Mutating a nanobody against a plant J domain protein

The target was a J domain-containing protein from the Solanoideae, and the sequence used may be only one domain of it. J domains are known for stimulating Hsp70 chaperones through a conserved His-Pro-Asp motif.

Target sequence: MECNRDEAIRAKGIAEQKLMENDISGAHKFALKAQKMYPGLDGLSQFMEVVNVYVAHEKKTRGEVDLYGVLALDPSADDEAVRKQYKKLALALHPDKNKSVGADGAFKIVSEAWSVLYDRSKRAMTEKKRATTNEGVKKPTTTYSRKKKKGESSSH

The binder was a 119-residue nanobody, numbered here sequentially along the chain rather than by an antibody scheme.

Starting nanobody: QVQLVESGGGLVQAGGSLRLSCAASGYTSNIVTMGWYRQAPGKERELVAGIFPGIGVTYYADSVKGRFTISRDNAKNTVYLQMNSLKPEDTAVYYCAAVVVGRSVKRYWGQGTQVTVSS

Predicted structure:
Amino acid sequence: MECNRDEAIRAKGIAEQKLMENDISGAHKFALKAQKMYPGLDGLSQFMEVVNVYVAHEKKTRGEVDLYGVLALDPSADDEAVRKQYKKLALALHPDKNKSVGADGAFKIVSEAWSVLYDRSKRAMTEKKRATTNEGVKKPTTTYSRKKKKGESSSH
Amino acid sequence: QVQLVESGGGLVQAGGSLRLSCAASGYTSNIVTMGWYRQAPGKERELVAGIFPGIGVTYYADSVKGRFTISRDNAKNTVYLQMNSLKPEDTAVYYCAAVVVGRSVKRYWGQGTQVTVSS
Repeated sequence: MECNRDEAIRAKGIAEQKLMENDISGAHKFALKAQKMYPGLDGLSQFMEVVNVYVAHEKKTRGEVDLYGVLALDPSADDEAVRKQYKKLALALHPDKNKSVGADGAFKIVSEAWSVLYDRSKRAMTEKKRATTNEGVKKPTTTYSRKKKKGESSSH
Repeated sequence: QVQLVESGGGLVQAGGSLRLSCAASGYTSNIVTMGWYRQAPGKERELVAGIFPGIGVTYYADSVKGRFTISRDNAKNTVYLQMNSLKPEDTAVYYCAAVVVGRSVKRYWGQGTQVTVSS
């Protein structure tokens, strides 16, 4: 029998310990080791979803957290794609569905990535409004206008 | 802290309808999901329906799809579960739950409300 179930259980336990110690690369390494030894190990796929979020969160682009990467998206993704990925990941990581070590942290990371991407256009608009006009109204999804404003800024 | 208060349970004949309500109070601004769970005697608690209030997305257990509808009153931090075409197997204590994301992820439960569907 080439089933390494007991060794995969040990490797997953090491990965969990590494994650609790905030050693994300170590957690990923041992989670992958467990997956190679016994891919069908109970709870391993759920734990891999957790670890992948932490790995993406540590990856920097231009010195900043790659929020699109956290959602497994290309930076060119539109609002609908962002919303769809947030739904998918948030459901998979929901505290009642994912009991893995670190699931709460992964759920927070994904939820915050959504919140930041949602608010970036809104915050920039709000700060500009405070400096220039006082309209105060914003719609979260419809104010995601980075695709529109470059070509229309013709004057001044 | 978030507090959740359920109402609307009761006894109903098979094929009938009930509407459950759950009012949230306290630190409600950081609620990411709200939902309904149920637990029949001798069974594990199971998801019934949930909602992400910020994006309006709903999700359902397969056993209730097409019969139950979750909705939210944004003004009052209240979620509803409209339960139609009730069956005896829907008999359970129904719990409201909220997941809050702040410095940590925290889940809050209501006290539960009994739903009994007689044949």

The site centred on the target's H94, P95 and D96 loop, flanked by helical residues from R83 to L91 on one side and D104 to W114 on the other. All structures and outcomes below were computed from models of the interface, and none was measured. Mutations are always in the nanobody, and each mutant was compared with the parent sequence, meaning the best design up to that point.

The first mutant was V101Q+R103Y, in CDR3. V101 had packed against the target's F107 and K108, while R103 only grazed K108. Computed binding went down, and the mutant had no reliable pose. A polar glutamine may suit the F107 ring less well than valine, though either mutation could have been responsible.

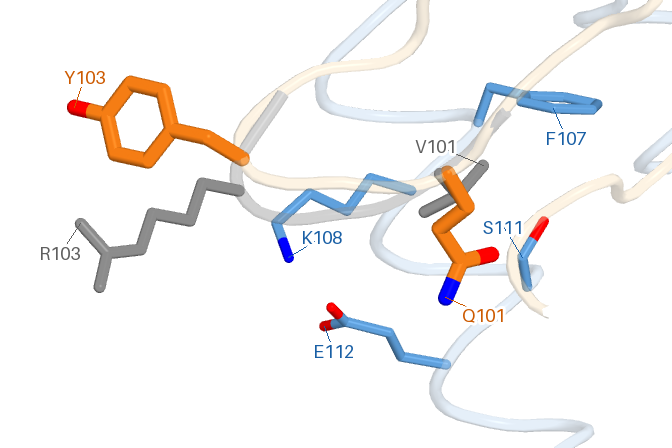
V101Q+R103Y overlaid on the parent pose near target F107, K108, S111 and E112, with old side chains gray, new ones orange and target residues blue. Each close-up shows one of several predicted models, with close polar atoms joined by dashes; the discussion ignores those that don't recur across predictions.

F52L+R103D changed the CDR2 phenylalanine lying against target A90 and L91, along with the same peripheral arginine. The result was a predicted loss, without a dependable placement. Leucine might cover that nonpolar patch less fully, but the charge reversal at 103 could not be excluded.

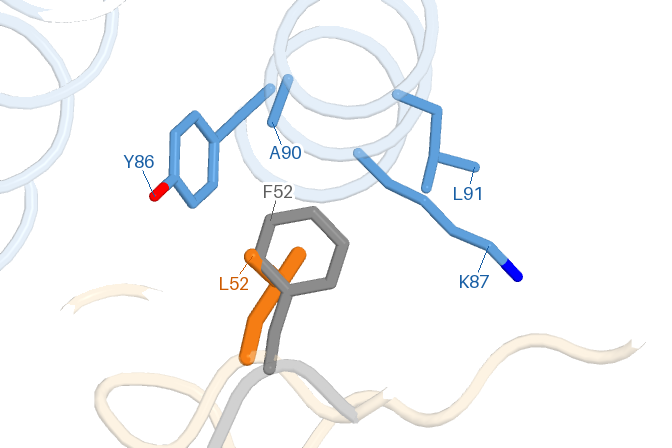
F52L with target Y86, K87, A90 and L91.

F52V+R107Y replaced that phenylalanine and the CDR3 arginine that formed a salt bridge with target D96. Computed binding fell and the pose was uncertain. Both mutations were plausible causes, since valine has a shorter reach and tyrosine has no positive charge to offer the aspartate.

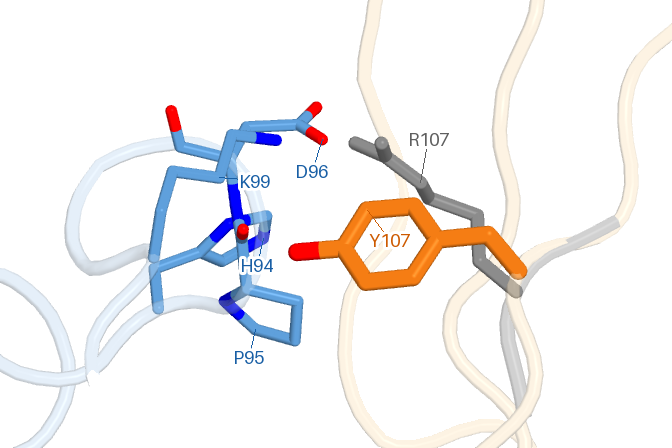
R107Y overlaid on the parent pose near target H94, P95, D96 and K99.

V105L altered a CDR3 valine resting on the target's D104, F107 and K108. This gave a predicted loss, with no trustworthy complex. Leucine is also hydrophobic, so its extra length or different branching was the likelier problem.

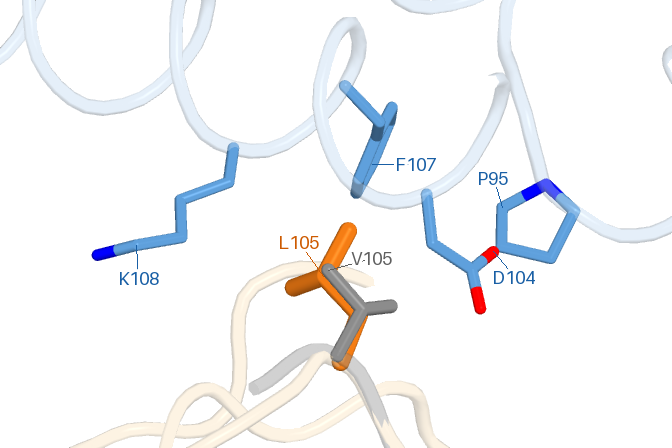
V105L overlaid on the parent pose near target P95, D104, F107 and K108.

G54S added a side chain to a CDR2 glycine that had no consistent contact with the target. Computed binding went up. The serine hydrogen-bonded to target W114, suggesting that a small polar residue could use a previously idle position without crowding its neighbours. This mutant became the parent sequence.

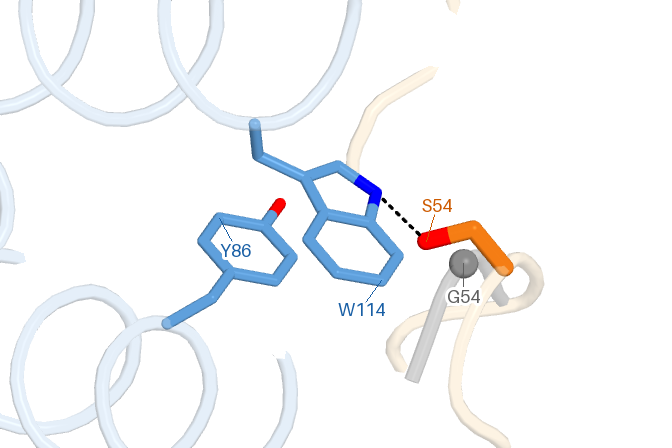
G54S with target Y86 and W114, the old binder overlaid on the new pose.

Next door, I55M replaced an isoleucine that packed against target R83, Y86, K87 and W114 and made a backbone hydrogen bond to R83. A predicted loss followed, and the binding mode was unresolved. Methionine could in principle keep the backbone bond, so the compact, branched shape of isoleucine probably mattered.

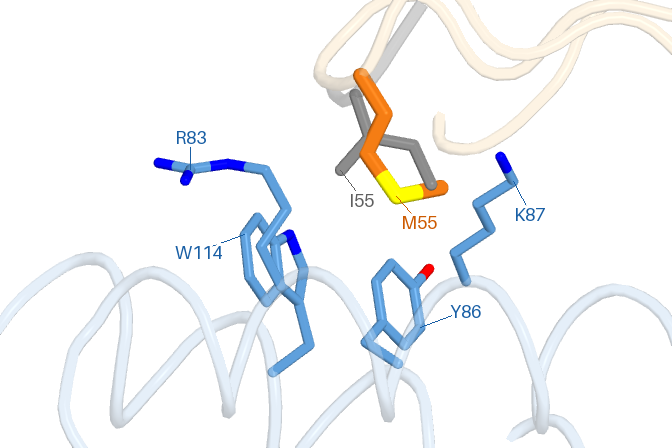
I55M with target R83, Y86, K87 and W114.

In V105I+K106Y, the valine had been touching target D104 in the current parent, and the lysine had no regular partner. Computed binding dropped sharply, leaving no credible pose. As with leucine, extra bulk at 105 may have been unwelcome, although the tyrosine could have contributed.

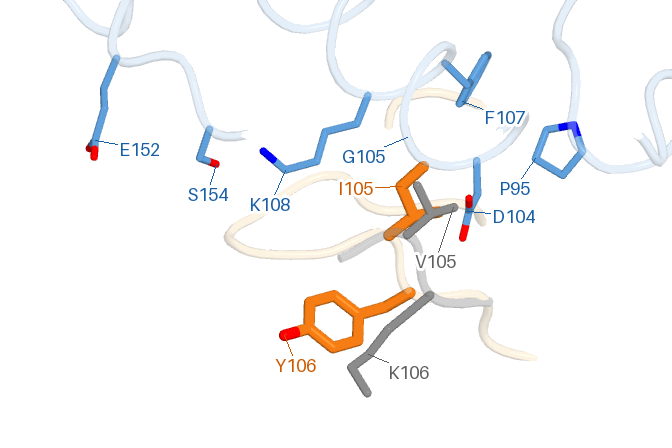
V105I+K106Y with target residues including P95, D104, F107 and K108.

Y27R+I55P combined a CDR1 tyrosine that made no lasting contact with the isoleucine set among target R83, Y86, K87 and W114. The predicted loss was large, and the nanobody could not be placed reliably. Proline would restrict the CDR2 backbone and alter its packing, making it the stronger suspect, but it was not tested alone.

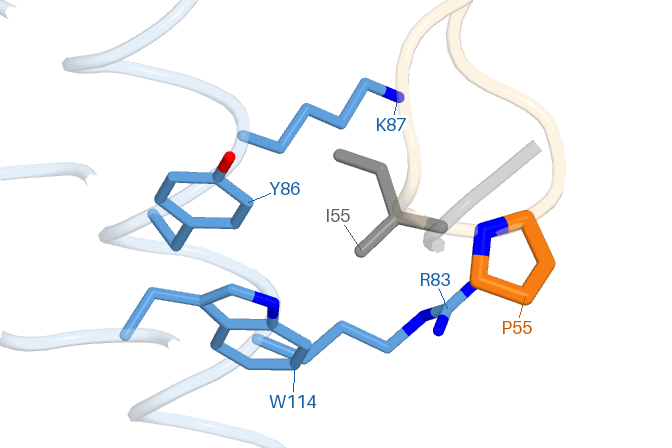
I55P overlaid on the parent pose near target R83, Y86, K87 and W114.

F52V+Y59H changed two CDR2 aromatics. F52 by now lay against target A90, L91, H94 and F107, while Y59 packed on L91 and hydrogen-bonded to H94. Computed binding went down steeply, with no well-defined pose. Shortening both side chains may have left the surface around L91 and H94 poorly covered.

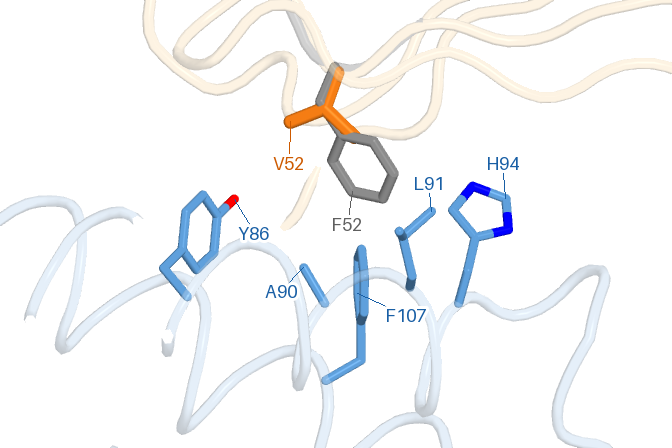
F52V overlaid on the parent pose near target Y86, A90, L91, H94 and F107.

T33D+R107K changed the CDR1 threonine that packed against and hydrogen-bonded to target H94, and the arginine paired with target D96. The outcome was a predicted gain. D33 kept both kinds of contact with H94, and K107 kept the salt bridge. A carboxylate may be a better hydrogen-bond acceptor for the histidine, but the unchanged partners did not explain the gain or assign it to either mutation. Both joined G54S in the parent sequence.

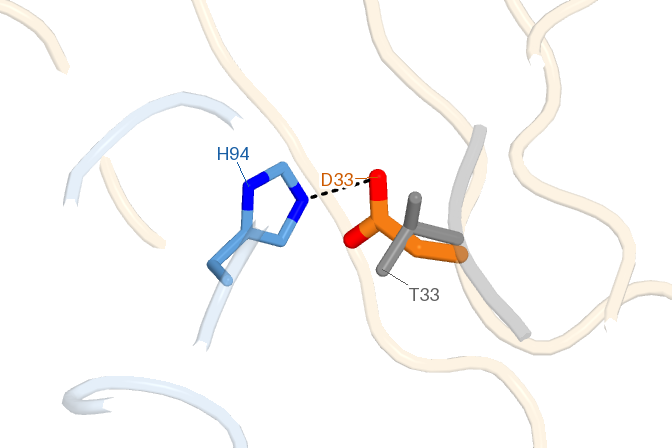
T33D with target H94.

F52R+K107N replaced the ring against target A90, L91, H94 and F107, and the lysine bridging to D96. Computed binding fell a long way, and no convincing complex emerged. The pair put a charge on a largely nonpolar patch and removed one opposite an aspartate, and either could have been costly.

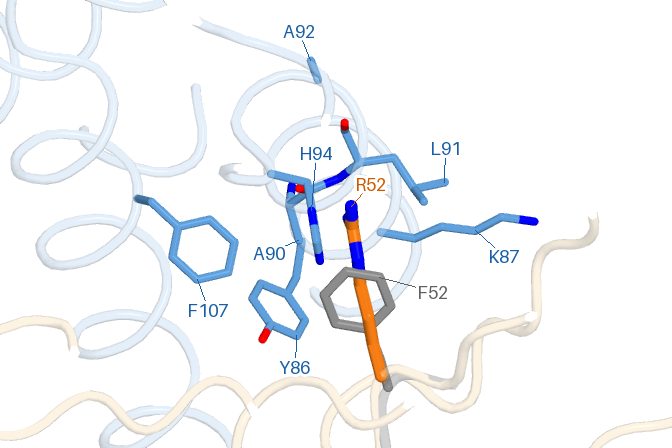
F52R overlaid on the parent pose near target residues including A90, L91, H94 and F107.

V105L was then tried in this newer parent, where the valine contacted target D104 and F107. It produced a large predicted loss and an unsettled pose. Seeing the same direction in two backgrounds supported the idea that this position had little room for a longer side chain.

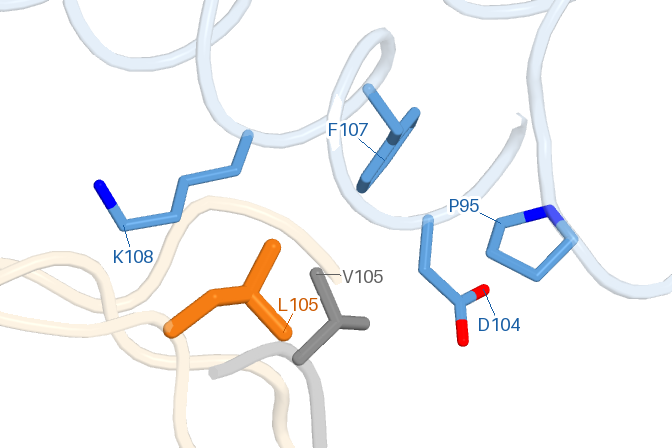
V105L with target P95, D104, F107 and K108.

V32G removed the CDR1 side chain that leaned on target F107. Computed binding went down heavily, and the placement became unreliable. Glycine would both give up hydrophobic contact and loosen the loop carrying D33, so the valine may have had a role in packing and in loop shape.

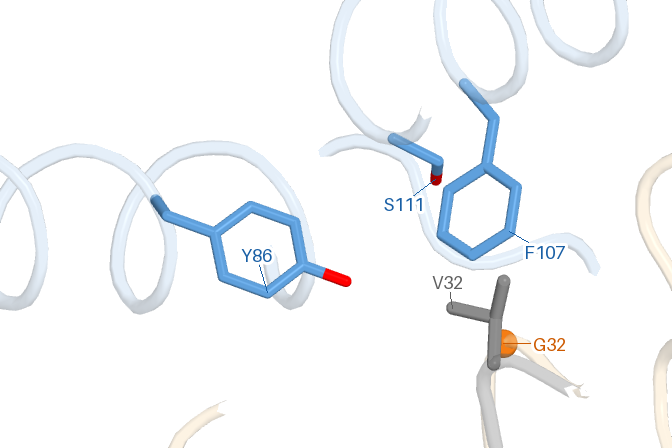
V32G overlaid on the parent pose near target Y86, F107 and S111.

D33N+G102P changed the aspartate bonded to target H94 and a CDR3 glycine whose backbone hydrogen-bonded to target K108. There was a large predicted loss, with no secure pose. The amide may have been a poorer partner for H94, or proline may have distorted CDR3.

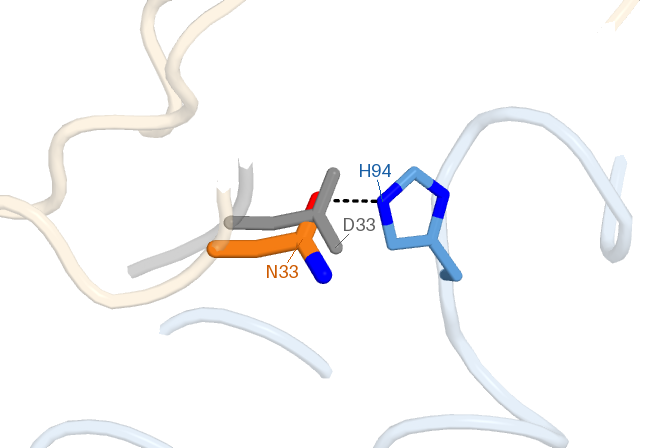
D33N with target H94.

D33S+F52R altered two neighbours of target H94, the hydrogen-bonding aspartate and the phenylalanine that also covered A90, L91 and F107. Computed binding declined sharply, and the orientation was left in doubt. Arginine at 52 had now appeared in two losing mutants, consistent with a preference for a nonpolar ring, though the serine could not be cleared.

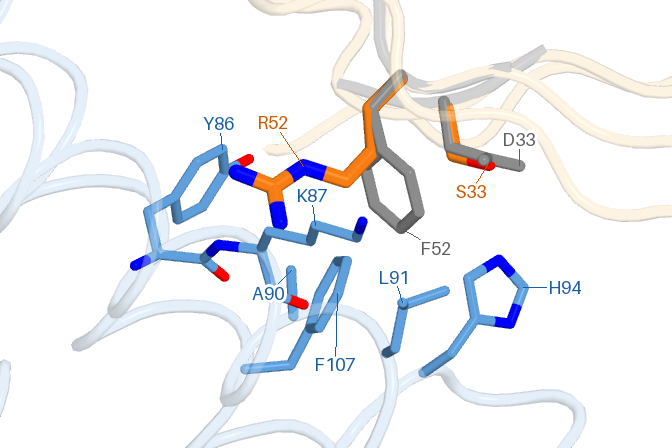
D33S+F52R overlaid on the parent pose near target residues including A90, L91, H94 and F107.

Y59R+G102S replaced the tyrosine that packed on target L91 and hydrogen-bonded to H94, and the glycine with the backbone bond to K108. Computed binding rose. R59 kept a hydrogen bond to H94 without the L91 packing, S102 only brushed K108 and E112, and the nanobody's V101 picked up contact with target S111. A small resettling of CDR3 may have helped, or arginine may have reached H94 more favourably, but the two were not separated. Both were carried into the parent sequence.

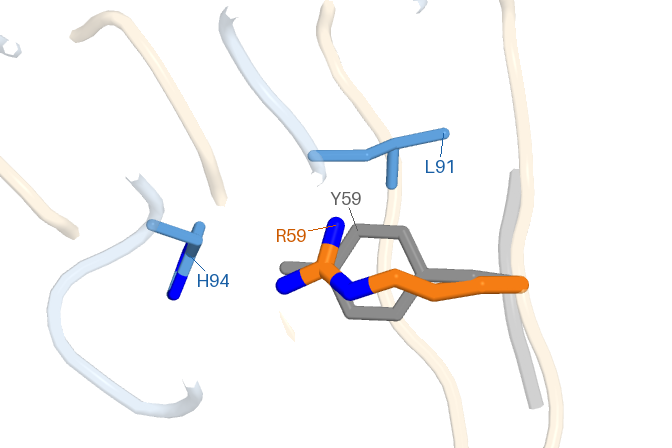
Y59R with target L91 and H94.

D33N on its own swapped the carboxylate that packed against and hydrogen-bonded to target H94 for an amide. The predicted loss was large. The nanobody adopted a different pose, with N33 against target M20, outside the original site. As the two side chains are nearly the same size, charge or hydrogen-bonding pattern probably made the difference. The starting threonine had also bonded to H94, however, so a negative charge was not essential in every background.

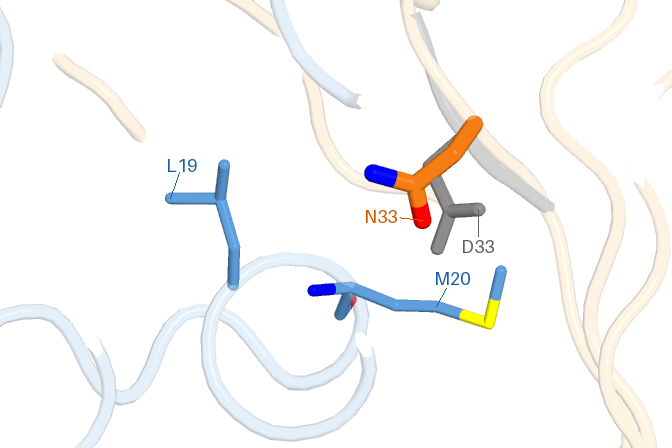
D33N with target L19 and M20, the old binder overlaid on the new pose.

The best design overall was T33D+G54S+Y59R+G102S+R107K. It showed a large predicted gain over the starting nanobody, and its interface was modelled with confidence.

Final nanobody: QVQLVESGGGLVQAGGSLRLSCAASGYTSNIVDMGWYRQAPGKERELVAGIFPSIGVTRYADSVKGRFTISRDNAKNTVYLQMNSLKPEDTAVYYCAAVVVSRSVKKYWGQGTQVTVSS

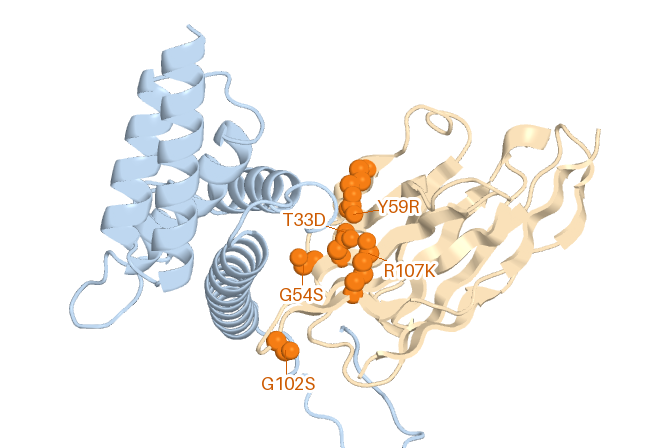
The whole final complex, with the target pale blue, the binder pale orange and side chains that differ from the start as orange spheres.

On this target, the predictions favoured polar partners for the H94 to D96 loop, with closely fitted hydrophobic residues on the flanking helices. Target H94 took hydrogen bonds from the nanobody's D33 and R59, while target D96 paired with a positive residue at 107, lysine in the best design, and hydrogen-bonded to framework Y37. On one flank, the models favoured an aromatic at 52 over A90 and L91, isoleucine at 55 among R83, Y86, K87 and W114, and a small hydrogen-bonding serine at 54 beside W114, with the untested V57 resting on K87. On the other, the nanobody's valines at 32, 101 and 105 gathered around target F107.

The clearest things to avoid, each a predicted loss as a single mutation, were glycine at 32, asparagine in place of D33, methionine at 55 and leucine at 105. The predictions also leaned against replacing F52 or V101, removing the charge at 107, and putting proline at 55 or 102, although those warnings came only from paired mutations.